Side-chain requirements of a minibinder against a phage coil-containing protein

The surface that the binder covers is formed mainly by two helical stretches of a coil-containing protein from an unclassified Caudoviricetes phage. It is largely nonpolar, with an asparagine and a glutamate among its polar groups, and the binder, an 84-residue miniprotein, lays two helices of its own across it. Every structure and every effect on binding described here comes from computation, and none from measurement.

The target sequence, which may be one domain of the protein, is: MSTEWNGEGLPPVDVKCEWIGGGVAHGDWGVVIVRAYSGGYAWIEKLHDNSMHTVRGPAFFRKLETPQQREERERLEAAYHLYSIAMIANEDEPKSFDHFSKHNYKSGWIAVVIETAYQKA

The starting binder sequence is: EELEEDEVELEELDDDDEDIFFLKLLVAALTALTGVKVKVYKTKDGFVFKLRGQIIKTKKPNSMKQFVKIFKLLLKRAKYLASQ

At the start, the binder's first helix places Phe21, Leu25, Ala28 and Ala29 against the target stretch from Ala86 to Asn90, while Phe22, Leu25 and Leu26 meet the target's Trp109. Near one end of this helix, Glu18 and Asp19 make backbone hydrogen bonds to target Tyr105, and near the other, Leu33 reaches target Leu82 and Tyr118. The second helix sets Met64, Val68, Phe71, Lys72 and Leu75 along the target from Gly108 to Thr116, with a salt bridge between Lys72 and the target's Glu115. Each trial alters the working design, the best obtained up to that point, and is compared with it.

Trial 1 puts valine in place of Leu30 in the binder's first helix, and predicted binding is improved. Neither side chain keeps a steady contact with the target. Elsewhere, the binder's Lys72 gains contact with target Thr116, while Glu18 and Asp19 lose their hold on target Tyr105. The smaller residue may let the binder settle differently, but the contacts do not explain the gain. Val30 is carried forward.

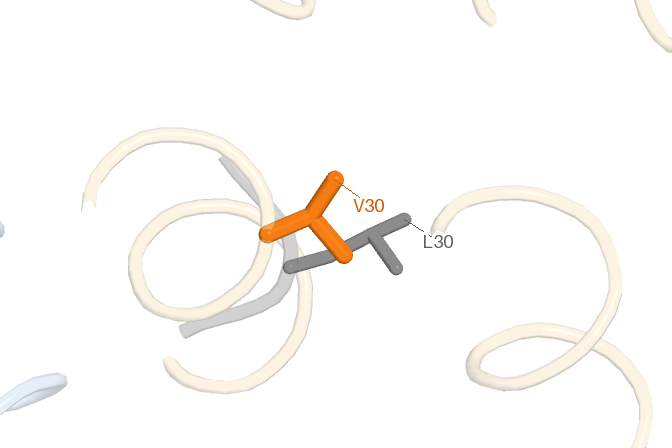
Valine (orange) in place of Leu30 (gray), with no target residue, blue in these close-ups, near enough to be drawn. Throughout, dashed lines are the polar contacts of just the one model drawn; only those that persist from model to model count as bonds in the text.

In trial 2, glutamate in place of Val68 is computed to be strongly unfavorable. This second-helix position lies against the target's Ala111, Val112 and Glu115 both before and after the change, but it now brings a negative charge close to that of Glu115. Repulsion, together with the cost of pressing a carboxylate against nonpolar neighbors, is the likely cause. Val68 is retained.

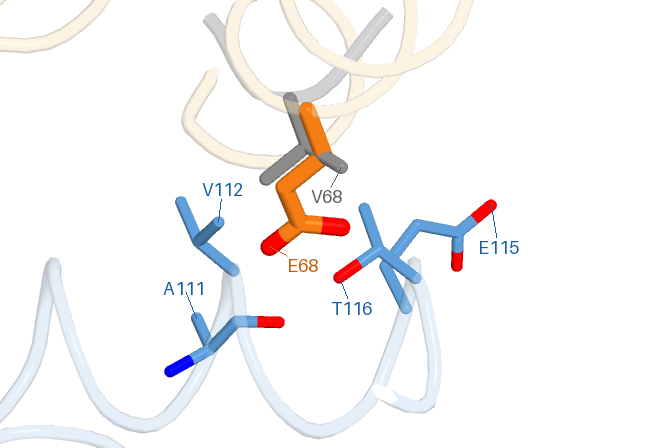
Glutamate in place of Val68, with target Ala111, Val112, Glu115 and Thr116.

Trial 3 combines histidine in place of Lys24 with tyrosine in place of Ala28, and the variant scores far below the working design. In the first helix, Lys24 only grazes the target's Asn90, whereas Ala28 rests on Ala89 and Asn90. The variant cannot be placed reliably on the target. An aromatic ring may be too large for the space the alanine occupies, although the histidine could also contribute. Both changes are dropped.

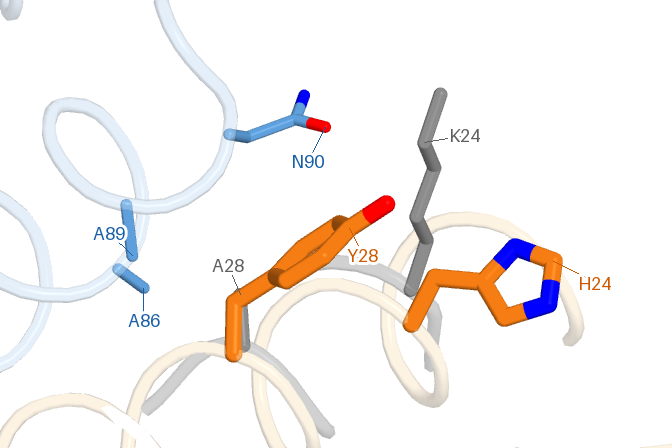
Tyrosine in place of Ala28 and histidine in place of Lys24, with target Ala86, Ala89 and Asn90.

With histidine in place of Met64 in trial 4, predicted binding is essentially unchanged. The methionine, in the second helix, lies on the target's Gly108 and Ala111; the histidine keeps Gly108 and exchanges Ala111 for Ser107. The site appears to accept a polar ring about as well as a flexible nonpolar chain. Met64 stays.

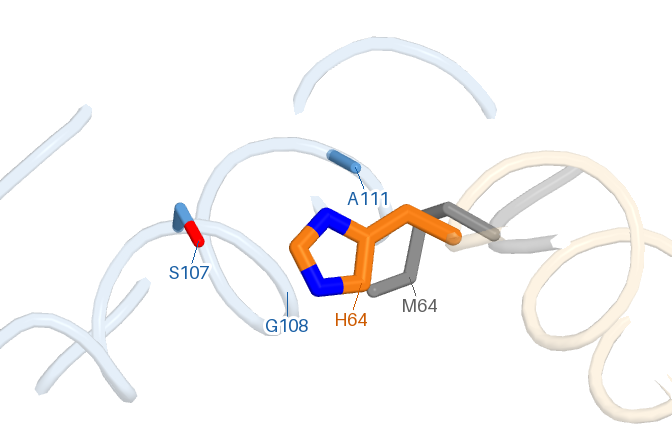
Histidine in place of Met64, with target Ser107, Gly108 and Ala111.

Trial 5 introduces arginine in place of Lys24 and leucine in place of Ala29, and scores about level with the working design. Arginine brushes the target's Asn90 as lightly as lysine does. Leucine extends the contact at position 29 from target Ala86 alone to Leu82 and Ile85 as well, and the binder's Lys72 gains a hydrogen bond to the backbone of target Glu115. There seems to be room for a larger nonpolar residue at 29, but the added contacts bring the pair no net benefit, and it is not adopted.

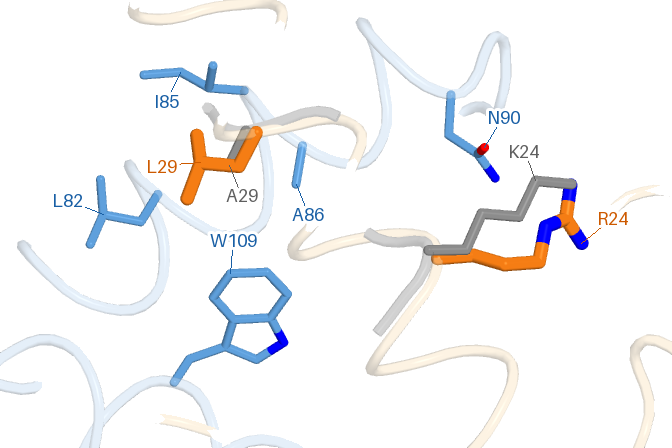
Leucine in place of Ala29 and arginine in place of Lys24, with target Leu82, Ile85, Ala86, Asn90 and Trp109.

The variant of trial 6, with isoleucine in place of Leu26 and alanine in place of Val40, is expected to be a much weaker binder. Leu26 lies against the target's Trp109, while Val40, in a strand of the binder, makes no lasting contact with the target. No dependable bound arrangement emerges. Branching nearer the backbone might spoil the fit to the tryptophan, or the shorter residue at 40 might loosen the binder's fold; the trial cannot separate the two. Neither change is kept.

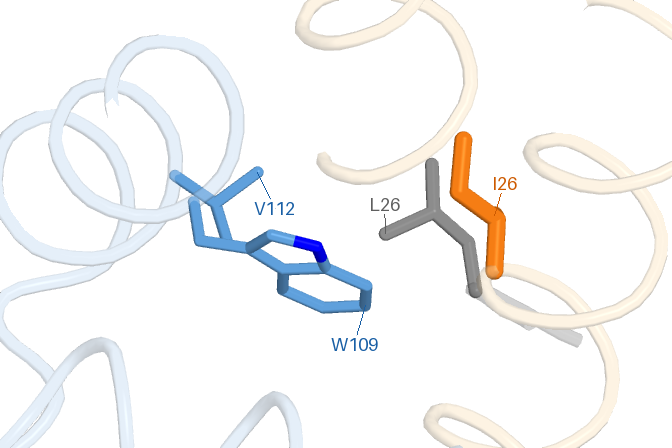
Isoleucine in place of Leu26, with target Trp109 and Val112.

Trial 7 places glycine at the binder's position 28 in place of alanine, and the result is predicted to bind much more weakly. The alanine's packing on target Ala89 and Asn90 gives way to faint contact with these residues and Ala86. A new backbone hydrogen bond from the binder's Lys24 to Asn90 does not compensate. The methyl group probably matters both for filling this spot and for supporting the helix, which glycine tends to destabilize. The alanine remains.

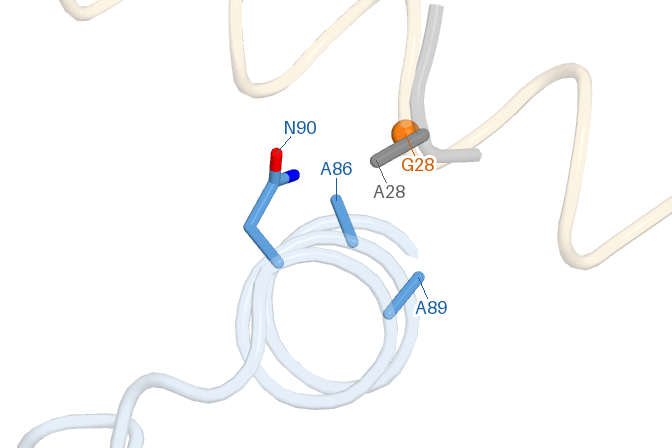
Glycine in place of Ala28, with target Ala86, Ala89 and Asn90.

In trial 8, glutamine in place of Lys24 and tryptophan in place of Ala28 leave predicted binding sharply reduced, and are discarded. Where the working design has Ala28 seated on the target's Ala89 and Asn90 and Lys24 skimming Asn90, the variant has no well-defined position. The parallel with trial 3 suggests that large rings do not fit at 28, though position 24 changes in both cases.

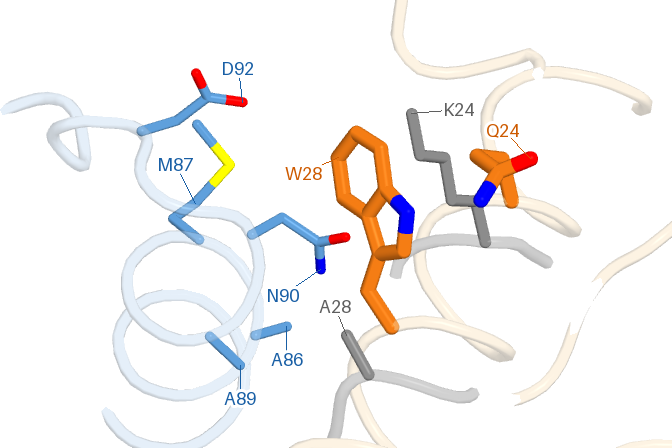
Tryptophan in place of Ala28 and glutamine in place of Lys24, with target Ala86, Met87, Ala89, Asn90 and Asp92.

Trial 9 pairs leucine in place of Phe21 with lysine in place of Ala29, a combination computed to be highly unfavorable. Phe21 ordinarily covers the target's Met87 and Ala29 its Ala86, but the variant's contacts are too uncertain to describe. Since leucine is accommodated at 29 in trial 5, lysine's charge is a more plausible difficulty than bulk alone. Losing the ring at 21 may also count. The working design stands.

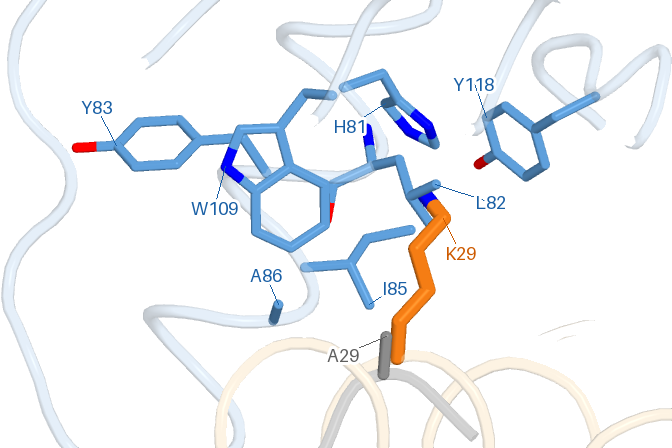
Lysine in place of Ala29, with the variant laid onto the earlier design's pose near target Leu82, Ile85, Ala86 and Trp109.

Valine in place of Leu33, in trial 10, scores below the working design. Here the leucine, late in the first helix, packs against the target's Ile85, whereas valine only just reaches Ile85 and Leu82. The binder's Ala32 comes into contact with Ile85, but this apparently does not make up for the shorter reach at 33. Leu33 is kept.

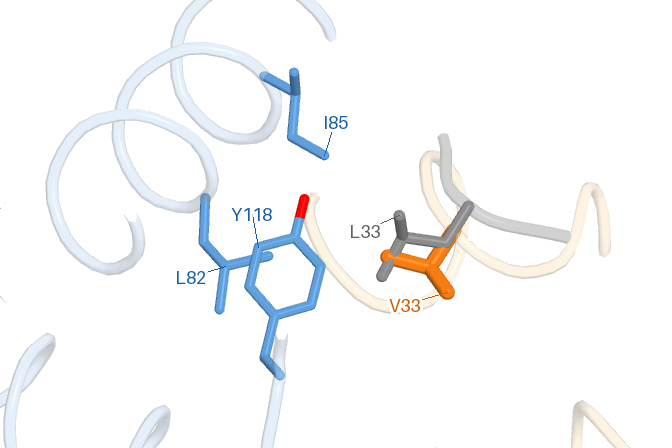
Valine in place of Leu33, with target Leu82, Ile85 and Tyr118.

Trial 11 sets valine in place of Ala28 and alanine in place of Val68, and the variant is predicted to bind more tightly. Each position keeps its target partners: Ala89 and Asn90 for 28, and Ala111, Val112 and Glu115 for 68. In addition, the binder's Lys69 now meets target Glu115, and Phe71 reaches target Leu82. Valine may fill the first site more fully while alanine lets the second helix settle closer, but neither change is tested alone. Both enter the working design.

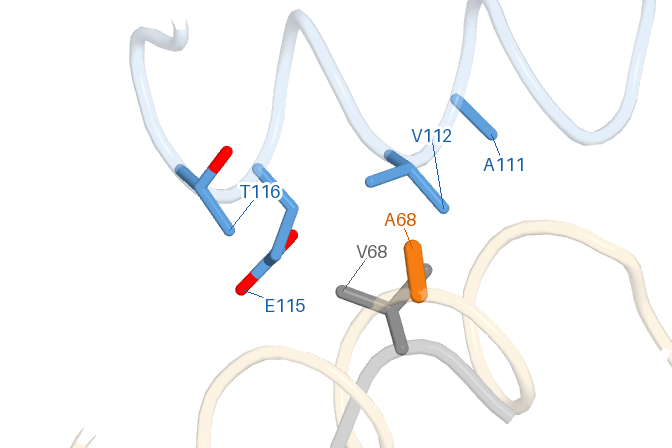
Alanine in place of Val68, with target Ala111, Val112, Glu115 and Thr116.

In trial 12, lysine in place of Leu25 and glycine in place of Ala32 yield what is expected to be a far weaker binder. Leu25 bridges the two target helices, touching Ala86, Met87, Asn90 and Trp109, while Ala32 lightly meets Ile85 and Ala89. The variant finds no convincing seat on the target. Burying a charge at so central a position is probably costly, and glycine may weaken the helix as well. The pair is set aside.

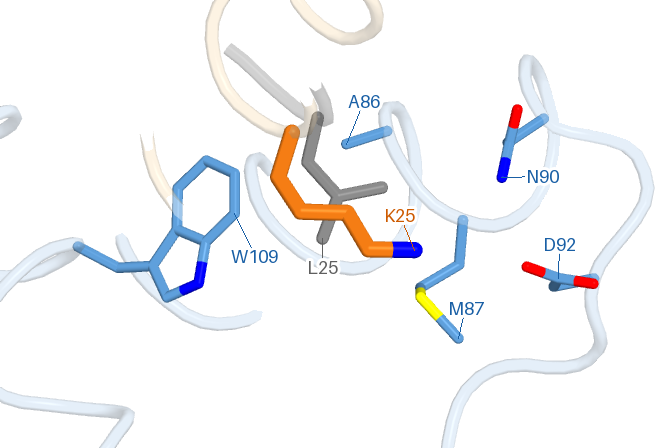
Lysine in place of Leu25, with target Ala86, Met87, Asn90, Asp92 and Trp109.

Trial 13, with arginine in place of Lys69, is computed to be roughly neutral. Both side chains lie against the target's Glu115, and both are long and positively charged, which presumably makes them interchangeable beside this acid. Lys69 stays.

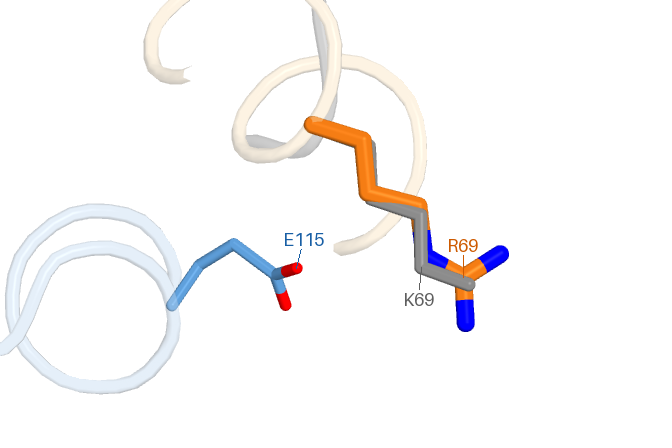
Arginine in place of Lys69, with target Glu115.

With tyrosine in place of Leu26 in trial 14, predicted binding is greatly reduced. The tyrosine keeps the leucine's contact with target Trp109, adds Val112 and forms a hydrogen bond to the backbone of Gly108. However, the binder's Phe22 loses Trp109, and Leu25 loses Ala86 and Met87. The larger ring seems to win its own contacts by displacing its neighbors from theirs. Leu26 is retained.

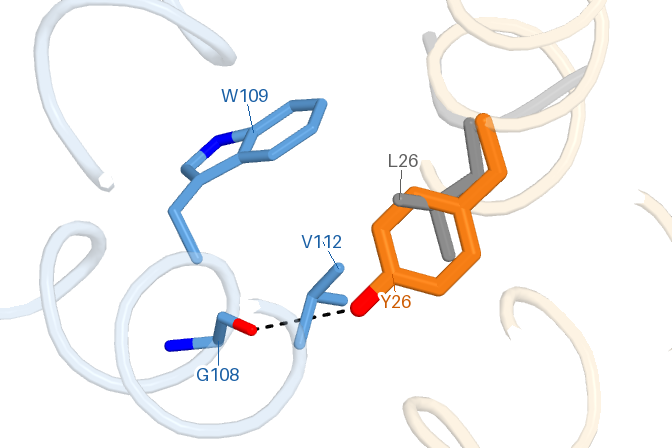
Tyrosine in place of Leu26, with target Gly108, Trp109 and Val112.

Trial 15 uses threonine in place of Met64 and isoleucine in place of Phe71, and is predicted to bind more weakly. Threonine preserves the contact with target Gly108. Phe71 spans the target's Leu82, Val112 and Thr116, whereas isoleucine merely grazes Val112, which the binder's Leu26 now also touches. Given the tolerance of histidine at 64, the missing ring is the likelier cause, though it is not isolated. Neither change is carried forward.

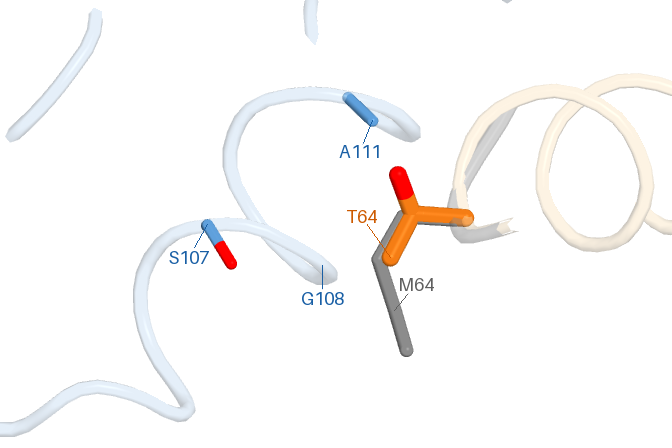
Threonine in place of Met64, with target Ser107, Gly108 and Ala111.

In trial 16, asparagine in place of Leu33 and glutamate in place of Lys72 score far below the working design, which is left as it is. In that design, Leu33 lightly touches the target's Leu82 and Ile85, and Lys72 lies on Glu115 and Thr116; how the variant would sit is unresolved. Reversing the charge beside Glu115 may cause repulsion, as proposed for trial 2, and asparagine is probably a poor match for the nonpolar residues facing 33.

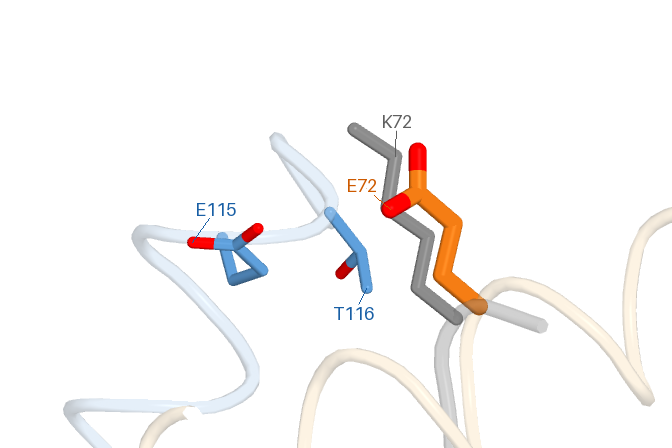
Glutamate in place of Lys72, with target Glu115 and Thr116.

Trial 17 restores alanine in place of Val28 and adds lysine in place of Ala29, and the pair is computed to be very unfavorable. Val28 rests on the target's Ala89 and Asn90, and Ala29 on Ala86, but no trustworthy complex is obtained for the variant. Alanine at 28 is compatible with a modelled complex in earlier designs, so suspicion falls on the lysine, which is shared with trial 9 and would face a nonpolar patch. Neither change is adopted.

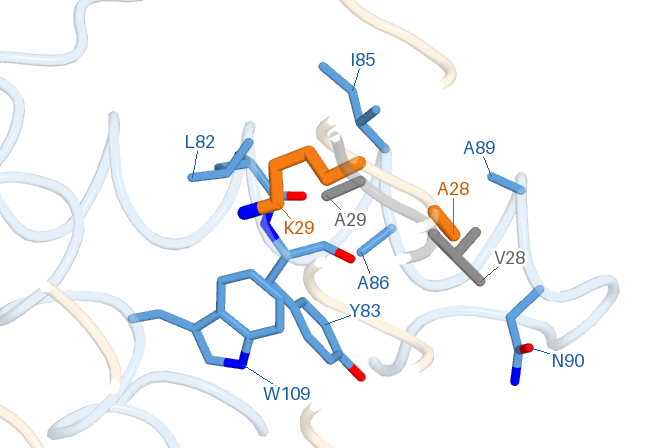
Alanine in place of Val28 and lysine in place of Ala29, with the variant laid onto the earlier design's pose near target Leu82, Ile85, Ala86, Ala89 and Asn90.

The best design overall is that of trial 11, which differs from the start by Val28, Val30 and Ala68. It scores far above the starting design, and its interface is predicted with confidence.

Its sequence is: EELEEDEVELEELDDDDEDIFFLKLLVVAVTALTGVKVKVYKTKDGFVFKLRGQIIKTKKPNSMKQFAKIFKLLLKRAKYLASQ

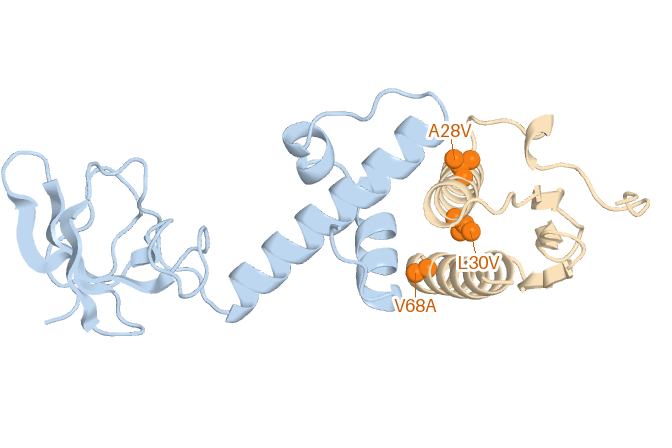
The final complex, with the target in pale blue, the binder in pale orange and the side chains that differ from the start as orange spheres.

Against this target, the predictions favor a closely fitted nonpolar face. In the binder's first helix, Phe22, Leu25 and Leu26 gather around the target's Trp109, with Leu25 also covering Ala86, Met87 and Asn90. Position 28 appears to need a small nonpolar side chain, alanine or valine, against target Ala89 and Asn90. Position 29 accepts alanine or leucine over Ala86, and leucine is preferred to valine at 33. Valine is favored over leucine at 30, away from the interface, for reasons that remain unclear.

In the second helix, the predictions favor a small uncharged residue at 68 against target Ala111 and Val112, and probably an aromatic ring at 71 to span Leu82, Val112 and Thr116. Positive side chains at 69 and 72 suit the target's Glu115, while position 64 takes methionine or histidine about equally well. The clearest changes to avoid are glutamate at 68, glycine at 28 and tyrosine at 26. Large rings at 28, lysine at 25 or 29 and glutamate at 72 also appear disfavored, although each is seen only alongside another change.